Tuning a minibinder against a bacterial MPN domain-containing protein

The starting design is a 70-residue minibinder that pairs one strand with a strand of its target, a bacterial MPN domain-containing protein, and lays two helices on the neighboring surface. Nothing here has been measured: all structures and binding effects are computed.

Target: MRQSIYRIHFGKMMIILSKIHSSEIQQHSLEAFPFECCGAVIGDVSDDRKHVKELIRLDNQSTENQRRRFMVTDADYQYVETVAKEKKLTLLGFYHSHPNHPAQPSETDLKYAWPFFSYLIQSVYDTTIKDLHSFVLDLDTQQFKEEDVKVSD

Starting binder: MIKYLMYLNVLAPRAKNQGNPVADRFLEFLKKVAVGDTLDIDEEDVKEFEEIEEEMKKVLRKKNVPFVDR

The predicted pose of the binder on its target:
């Protein structure tokens, strides 16, 4: 009989941000408007919860922000992992903004998605901040499934 | 264990960017050990993840792509 040594419940996870982190995403989105912004999300994973501890802006590492379709470069991964390791944190996922569009993932977002990561999408219309939603790749369907977002403090 | 899988999840896209199918091997193995929204992992499964990890690292080393070791 096969004996399990790990049983991981990942389909019910939620992502928890502070109000400061939520404001950082909003500010980045406003600064980049009408272009998309992008960043990494690092923190801790405990039980079924992802706890955001720090955000890393990535839009300054690309020469084509308005055509960036949530594509994280090899250099971006190296940079983010270096920072995460130094701070003893884990890469939890990414955020990007949708100027003049809802906070719903595109086909391009899905094409470049990896399991476990949270993909936060901030909708923004000019100077107006709209919804923030999070998505995780569903292993069974290979489609995005919405992840609960909690903003606390 | 989830933190380890999230680390592999950083290596996989980087290996895929080098044109190597090991990232697909990782995703297929995740689906194999998945039961609904749960991963059920035994000792042999851990060995398989470790083999995938080393293969991804070999791909990056062969292409002189630096990576963060865990």
């Amino acid at each position: 009989m096969r004996q399990s040594i790990y049983r991981i419940h990942f389909g019910k996870m939620m992502i928890i941000l502070s109000k400061i982190h939520s404001s950082e995403i909003q500010q980045h989105s406003l600064e980049a408007f009408p272009f998309e912004c992008c960043g990494a999300v690092i923190g801790d994973v405990s039980d079924d919860r992802k706890h955001v501890k720090e955000l890393i802006r990535l839009d300054n590492q690309s020469t084509e922000n308005q055509r960036r379709r949530f594509m994280v470069t090899d250099a971006d991964y190296q940079y983010v992992e270096t920072v995460a390791k130094e701070k003893k944190l884990t890469l939890l996922g990414f955020y990007h903004s949708h100027p003049n569009h809802p906070a719903q993932p595109s086909e391009t977002d899905l094409k470049y998605a990896w399991p476990f990561f949270s993909y936060l999408i901030q909708s923004v219309y000019d100077t107006t901040i709209k919804d923030l939603h999070s998505f995780v790749l569903d292993l069974d369907t290979q489609q995005f499934k919405e992840e609960d977002v909690k903003v606390s403090d | 264990m989830i933190k380890y899988l999230m680390y592999l999840n950083v290596l996989a896209p980087r290996a895929k960017n080098q044109g190597n199918p090991v990232a697909d091997r990782f995703l297929e193995f995740l689906k194999k050990v998945a039961v609904g929204d749960t991963l059920d992992i035994d000792e042999e499964d851990v060995k398989e993840f470790e083999e995938i990890e080393e293969e991804m690292k070999k791909v990056l080393r062969k292409k002189n792509v630096p990576f963060v070791d865990r």

Binder residues 37 to 41 form backbone hydrogen bonds along the target's N-terminal segment. The binder's first two helices cover the hydrophobic target loop from Trp114 to Phe117, and the first also reaches target Val45, Tyr77 and Gln78. Each trial mutates the incumbent, the best binder so far, and only advantageous mutations are carried forward.

1. What do Ala12→Arg and Lys16→Ile do in the first helix? Prediction: The pair is highly damaging. Both original residues rest on target Trp114, whereas their replacements only graze target Tyr77 and Asp74. Losing contact with the broad indole ring is a plausible cost.

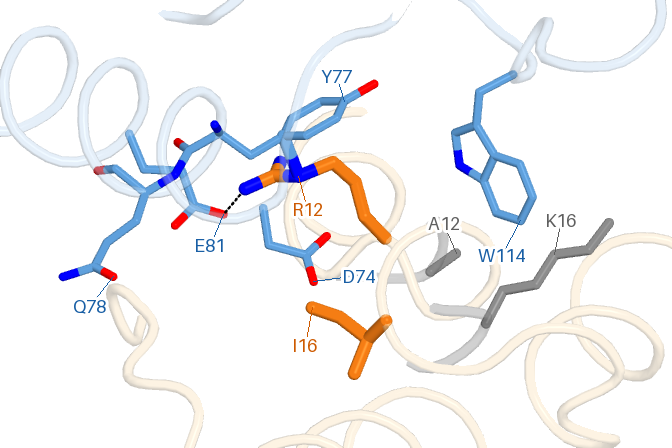
Ala12→Arg and Lys16→Ile near target Asp74, Tyr77 and Trp114, with old side chains gray, new ones orange and target residues blue. Here and below, any dashes link polar atoms that lie close in one sampled model; some don't hold up in repeat predictions, and the text doesn't count them.

2. How do the loop mutations Asp37→Tyr and Phe67→Thr fare? Prediction: Together they are severely damaging. The tyrosine still pairs with the target backbone but gives up a salt bridge to target Lys12, and position 67 loses its backbone hydrogen bond to target Gln78. Either loss could matter.

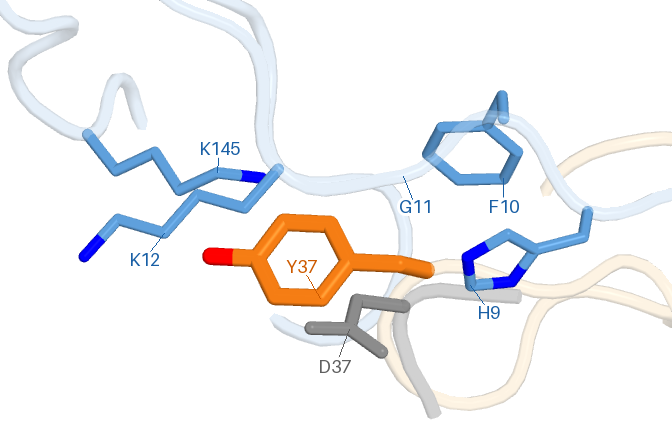
Asp37→Tyr beside target His9, Phe10, Gly11 and Lys12.

3. What about Ala12→Met in the first helix with Ile41→Tyr in the strand? Prediction: This combination is very damaging. Methionine maintains contact with target Trp114. Tyrosine keeps the backbone bond to target Tyr6 but loses the one to target Ile5, suggesting that its ring disturbs the strand pairing.

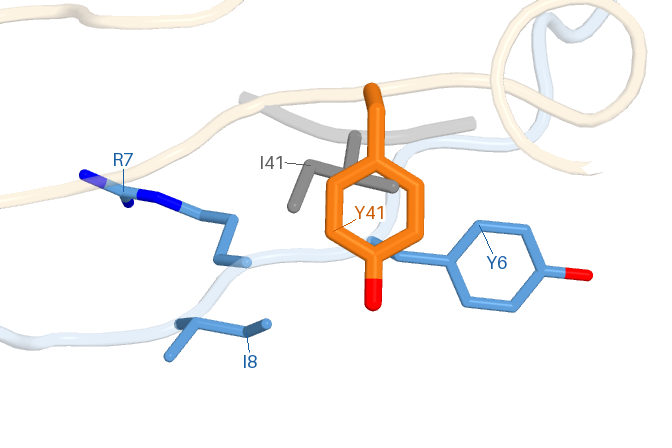
Ile41→Tyr near target Tyr6, Arg7 and Ile8, with the old binder overlaid on the new pose.

4. What follows from Ile2→Glu in the first helix and Phe26→Leu in the second? Prediction: The effect is strongly damaging. Binder Ile2 nestles among target Ile8, Val45 and Phe116, which glutamate largely abandons, probably because a charge suits this greasy patch poorly. The leucine's new contact with target Trp114 does not compensate.

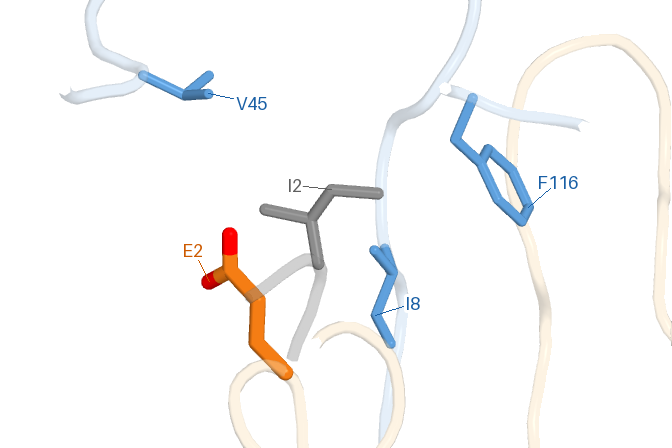
Ile2→Glu with target Ile8, Val45 and Phe116.

5. How does the first helix respond to Asn9→Val and Arg14→Leu? Prediction: The two are highly damaging together. Both new side chains pack against the target, but valine cannot hydrogen-bond to the backbone of target Pro115, and leucine forfeits the salt bridge to target Asp74 and hydrogen bond to target Gln78. Packing seems a poor substitute for these polar links.

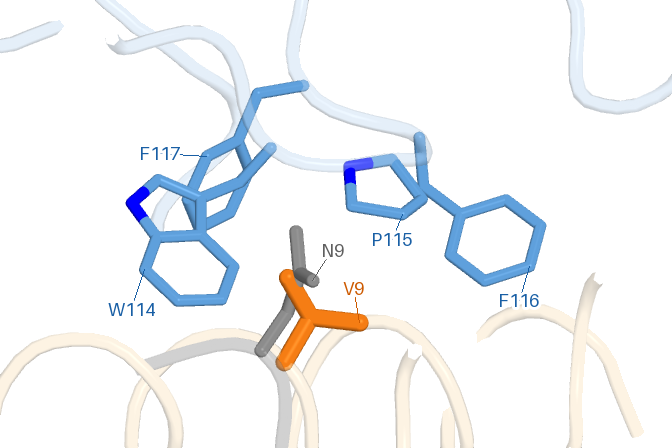
Asn9→Val beside target Trp114 through Phe117.

6. What happens with Lys3→Glu in the first helix and Lys31→Gln in the second? Prediction: The pair is advantageous and gives a new incumbent. Both lysines merely skim the target. Glutamate packs against target Val45 and Thr90, hydrogen-bonding to the valine's backbone and to the threonine, while glutamine bonds to the backbone of target Leu139. Either may help anchor its helix.

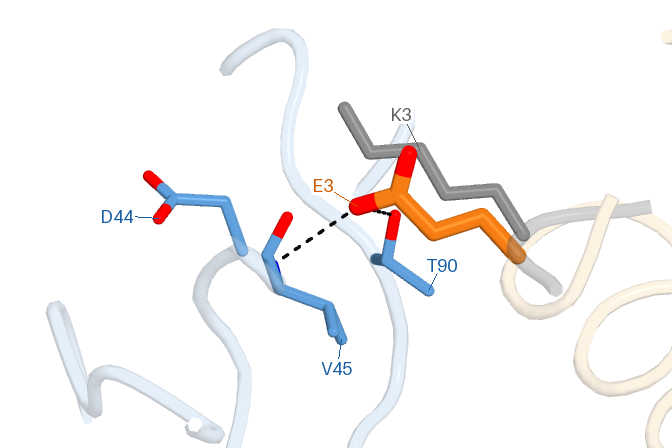
Lys3→Glu near target Asp44, Val45 and Thr90.

7. Where do Asn9→Met in the first helix and Asp40→His in the strand lead? Prediction: The result is damaging. Methionine touches more of the hydrophobic surface but lacks the hydrogen bond to target Pro115. Histidine simply leans on target Arg7, where aspartate forms salt bridges with target Arg2 and Arg7 and a hydrogen bond with target Ser4.

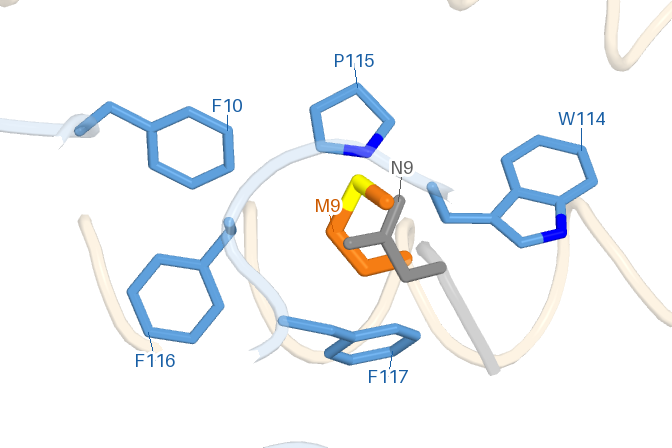
Asn9→Met with target Phe10 and Trp114 through Phe117.

8. What is the effect of Glu3→Tyr and Asn17→Lys, at opposite ends of the first helix? Prediction: It is severely damaging. Tyrosine keeps the bond to target Val45 but drops the one to target Thr90. Lysine replaces a hydrogen bond to target Asp74 with simple packing, so opposite charges do not guarantee a salt bridge.

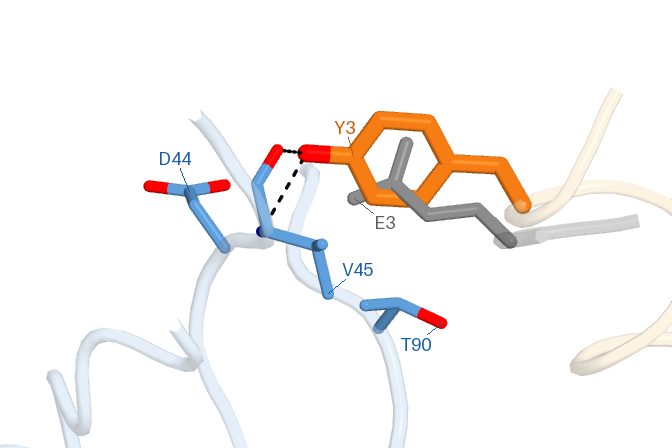
Glu3→Tyr near target Asp44, Val45 and Thr90.

9. How do Leu30→Ile in the second helix and Ile41→Arg in the strand fare? Prediction: They are highly damaging as a pair. In the incumbent, the leucine covers target Pro115 and Phe116, and the isoleucine lies on target Tyr6. The variant cannot be placed reliably, so its contacts offer no explanation.

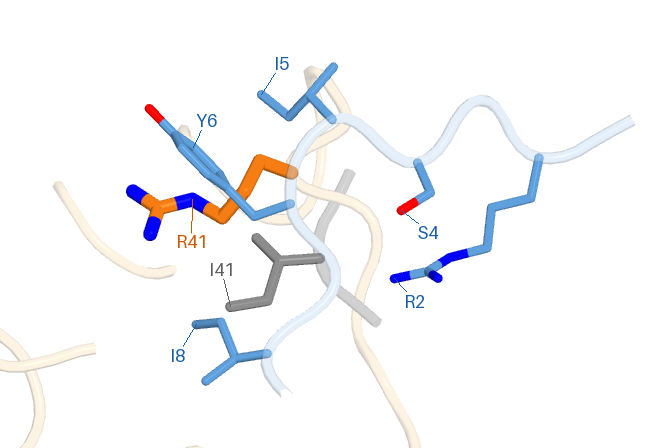
Ile41→Arg near target Ile5, Tyr6 and Ile8, with the variant overlaid on the earlier design's pose.

10. What comes of Val33→Tyr in the second helix with Ile41→Asp? Prediction: This change is very damaging. Valine brushes target Arg2, and tyrosine finds no lasting partner. Aspartate hydrogen-bonds to target Ser4 but loses backbone pairing with target Ile5 and Tyr6, suggesting that isoleucine, a good strand former, holds this segment in place.

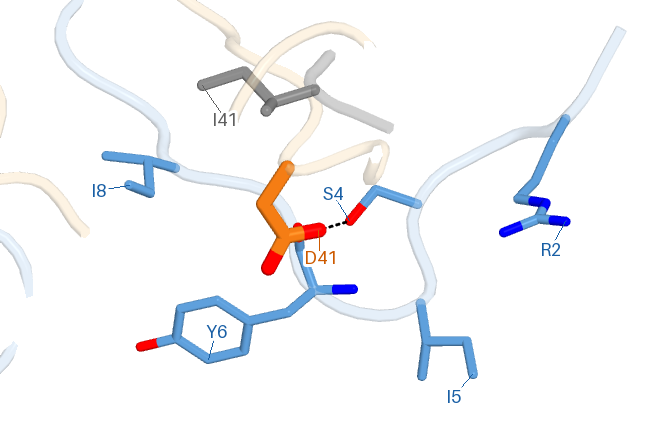
Ile41→Asp beside target Ser4, Ile5 and Tyr6.

11. What do Asp42→Asn and Glu43→Ser do where the third helix begins? Prediction: They are tolerated, and the incumbent stays. Asparagine gives up a salt bridge to target Arg2, which therefore appears dispensable. Position 43 hardly reaches target Ile5 with either side chain.

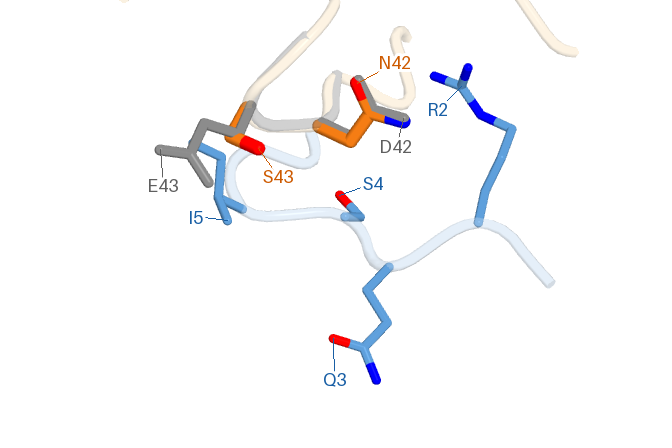
Asp42→Asn and Glu43→Ser near target Arg2 through Ile5.

12. What about Pro13→Ala in the first helix with Asp42→Thr just after the strand? Prediction: This variant is advantageous and becomes the incumbent. Alanine keeps proline's contacts with target Tyr77 and Trp114, while threonine trades the salt bridge for packing against target Arg2 and Gln3. Binder Met6 gains contacts with target Leu92 and Phe117. Removing proline may let the helix settle, though neither mutation is tested alone.

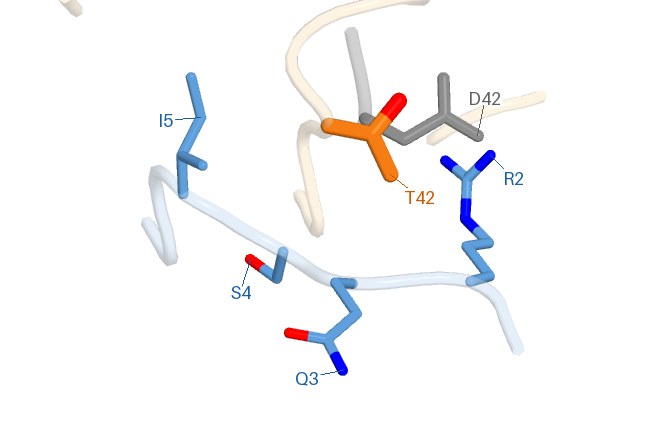
Asp42→Thr near target Arg2 through Ile5.

13. What results from Asn17→Gln in the first helix and Asp37→Gly before the strand? Prediction: The pair is tolerated but not retained. Glutamine turns faint contacts into hydrogen bonds with the backbone of target Val72 and Asp74. Glycine loses a salt bridge to target Lys145 yet preserves pairing with target Phe10 and Gly11, so the backbone may matter most here.

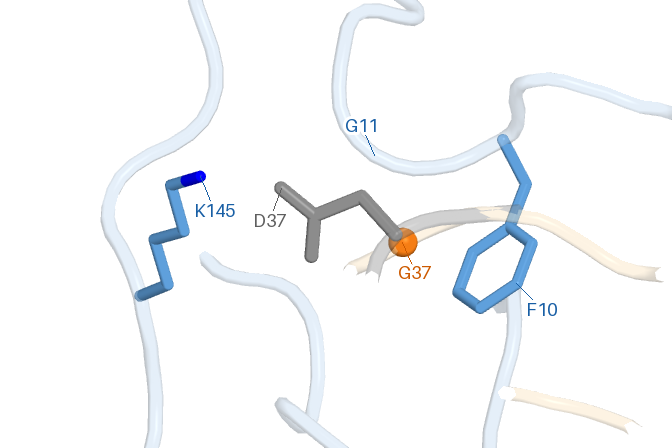
Asp37→Gly beside target Phe10, Gly11 and Lys145.

14. How does the design take Asn9→Tyr in the first helix and Phe67→Ile in the tail? Prediction: The outcome is strongly damaging. Isoleucine loses a marginal contact with target Gln78. Tyrosine spreads over the hydrophobic target loop but, like valine and methionine, lacks the hydrogen bond to target Pro115, a likely shared weakness.

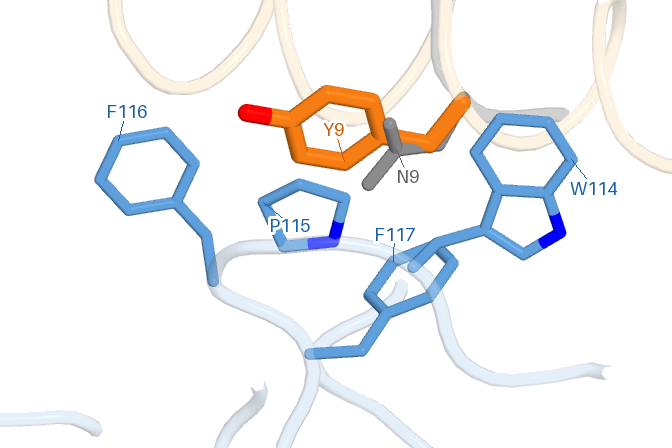
Asn9→Tyr beside target Trp114 through Phe117.

15. What happens with Val10→Leu in the first helix and Thr38→Trp in the strand? Prediction: Together they are damaging. Leucine exchanges contact with target Tyr77 for target Leu91, and binder Arg14 loses its bond to target Gln78. Tryptophan adds packing but sacrifices a hydrogen bond to target His9. The extra bulk apparently fails to repay these losses.

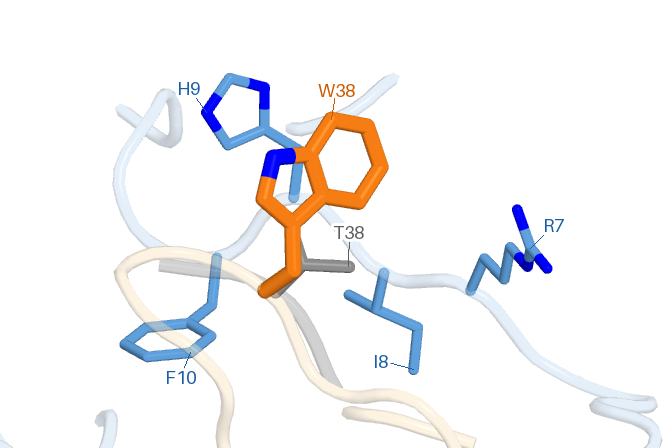
Thr38→Trp alongside target Arg7 through Phe10.

16. What do Leu39→Ile and Asp40→Tyr do to the strand? Prediction: They are tolerated, leaving the incumbent in place. Isoleucine retains backbone pairing with target Ile8 and contact with target Phe10 and Phe116. Tyrosine loses the salt bridge to target Arg7 but, unlike histidine earlier, keeps the backbone bond to target Arg2, which may cushion the change.

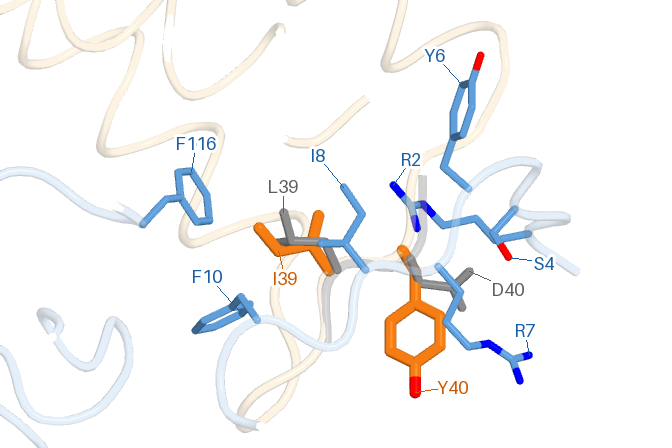
Leu39→Ile and Asp40→Tyr with target Arg2, Arg7, Ile8, Phe10 and Phe116.

The best design comes from trial 12 and carries Lys3→Glu, Pro13→Ala, Lys31→Gln and Asp42→Thr. It is predicted to be far better than the start, with a confidently modelled interface.

Final binder: MIEYLMYLNVLAARAKNQGNPVADRFLEFLQKVAVGDTLDITEEDVKEFEEIEEEMKKVLRKKNVPFVDR

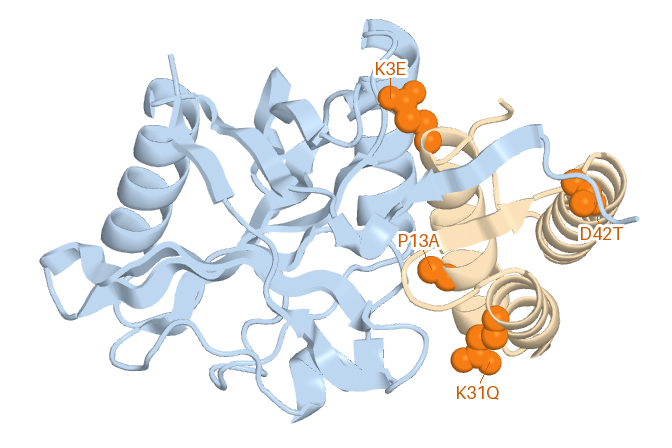
The final complex, with the target pale blue, the binder pale orange and side chains that differ from the start as orange spheres.

Because the mutations come in pairs, lessons about single positions are inferences. The predictions favor intact backbone pairing along binder residues 37 to 41, with hydrogen-bonding threonine at 38, leucine or isoleucine at 39, and isoleucine at 41. In the binder's helices, they favor hydrophobic Ile2 and Met6, small alanines at 12 and 13 against target Trp114, and well-placed polar groups: Asn9 for target Pro115, Arg14 for target Asp74 and Gln78, Glu3 for target Val45, and Gln31 for target Leu139.

Salt bridges from binder positions 37, 40 and 42 appear negotiable. The predictions argue against charge at binder position 2, charged or aromatic residues at 41, and trading the hydrogen bond at 9 for hydrophobic contact.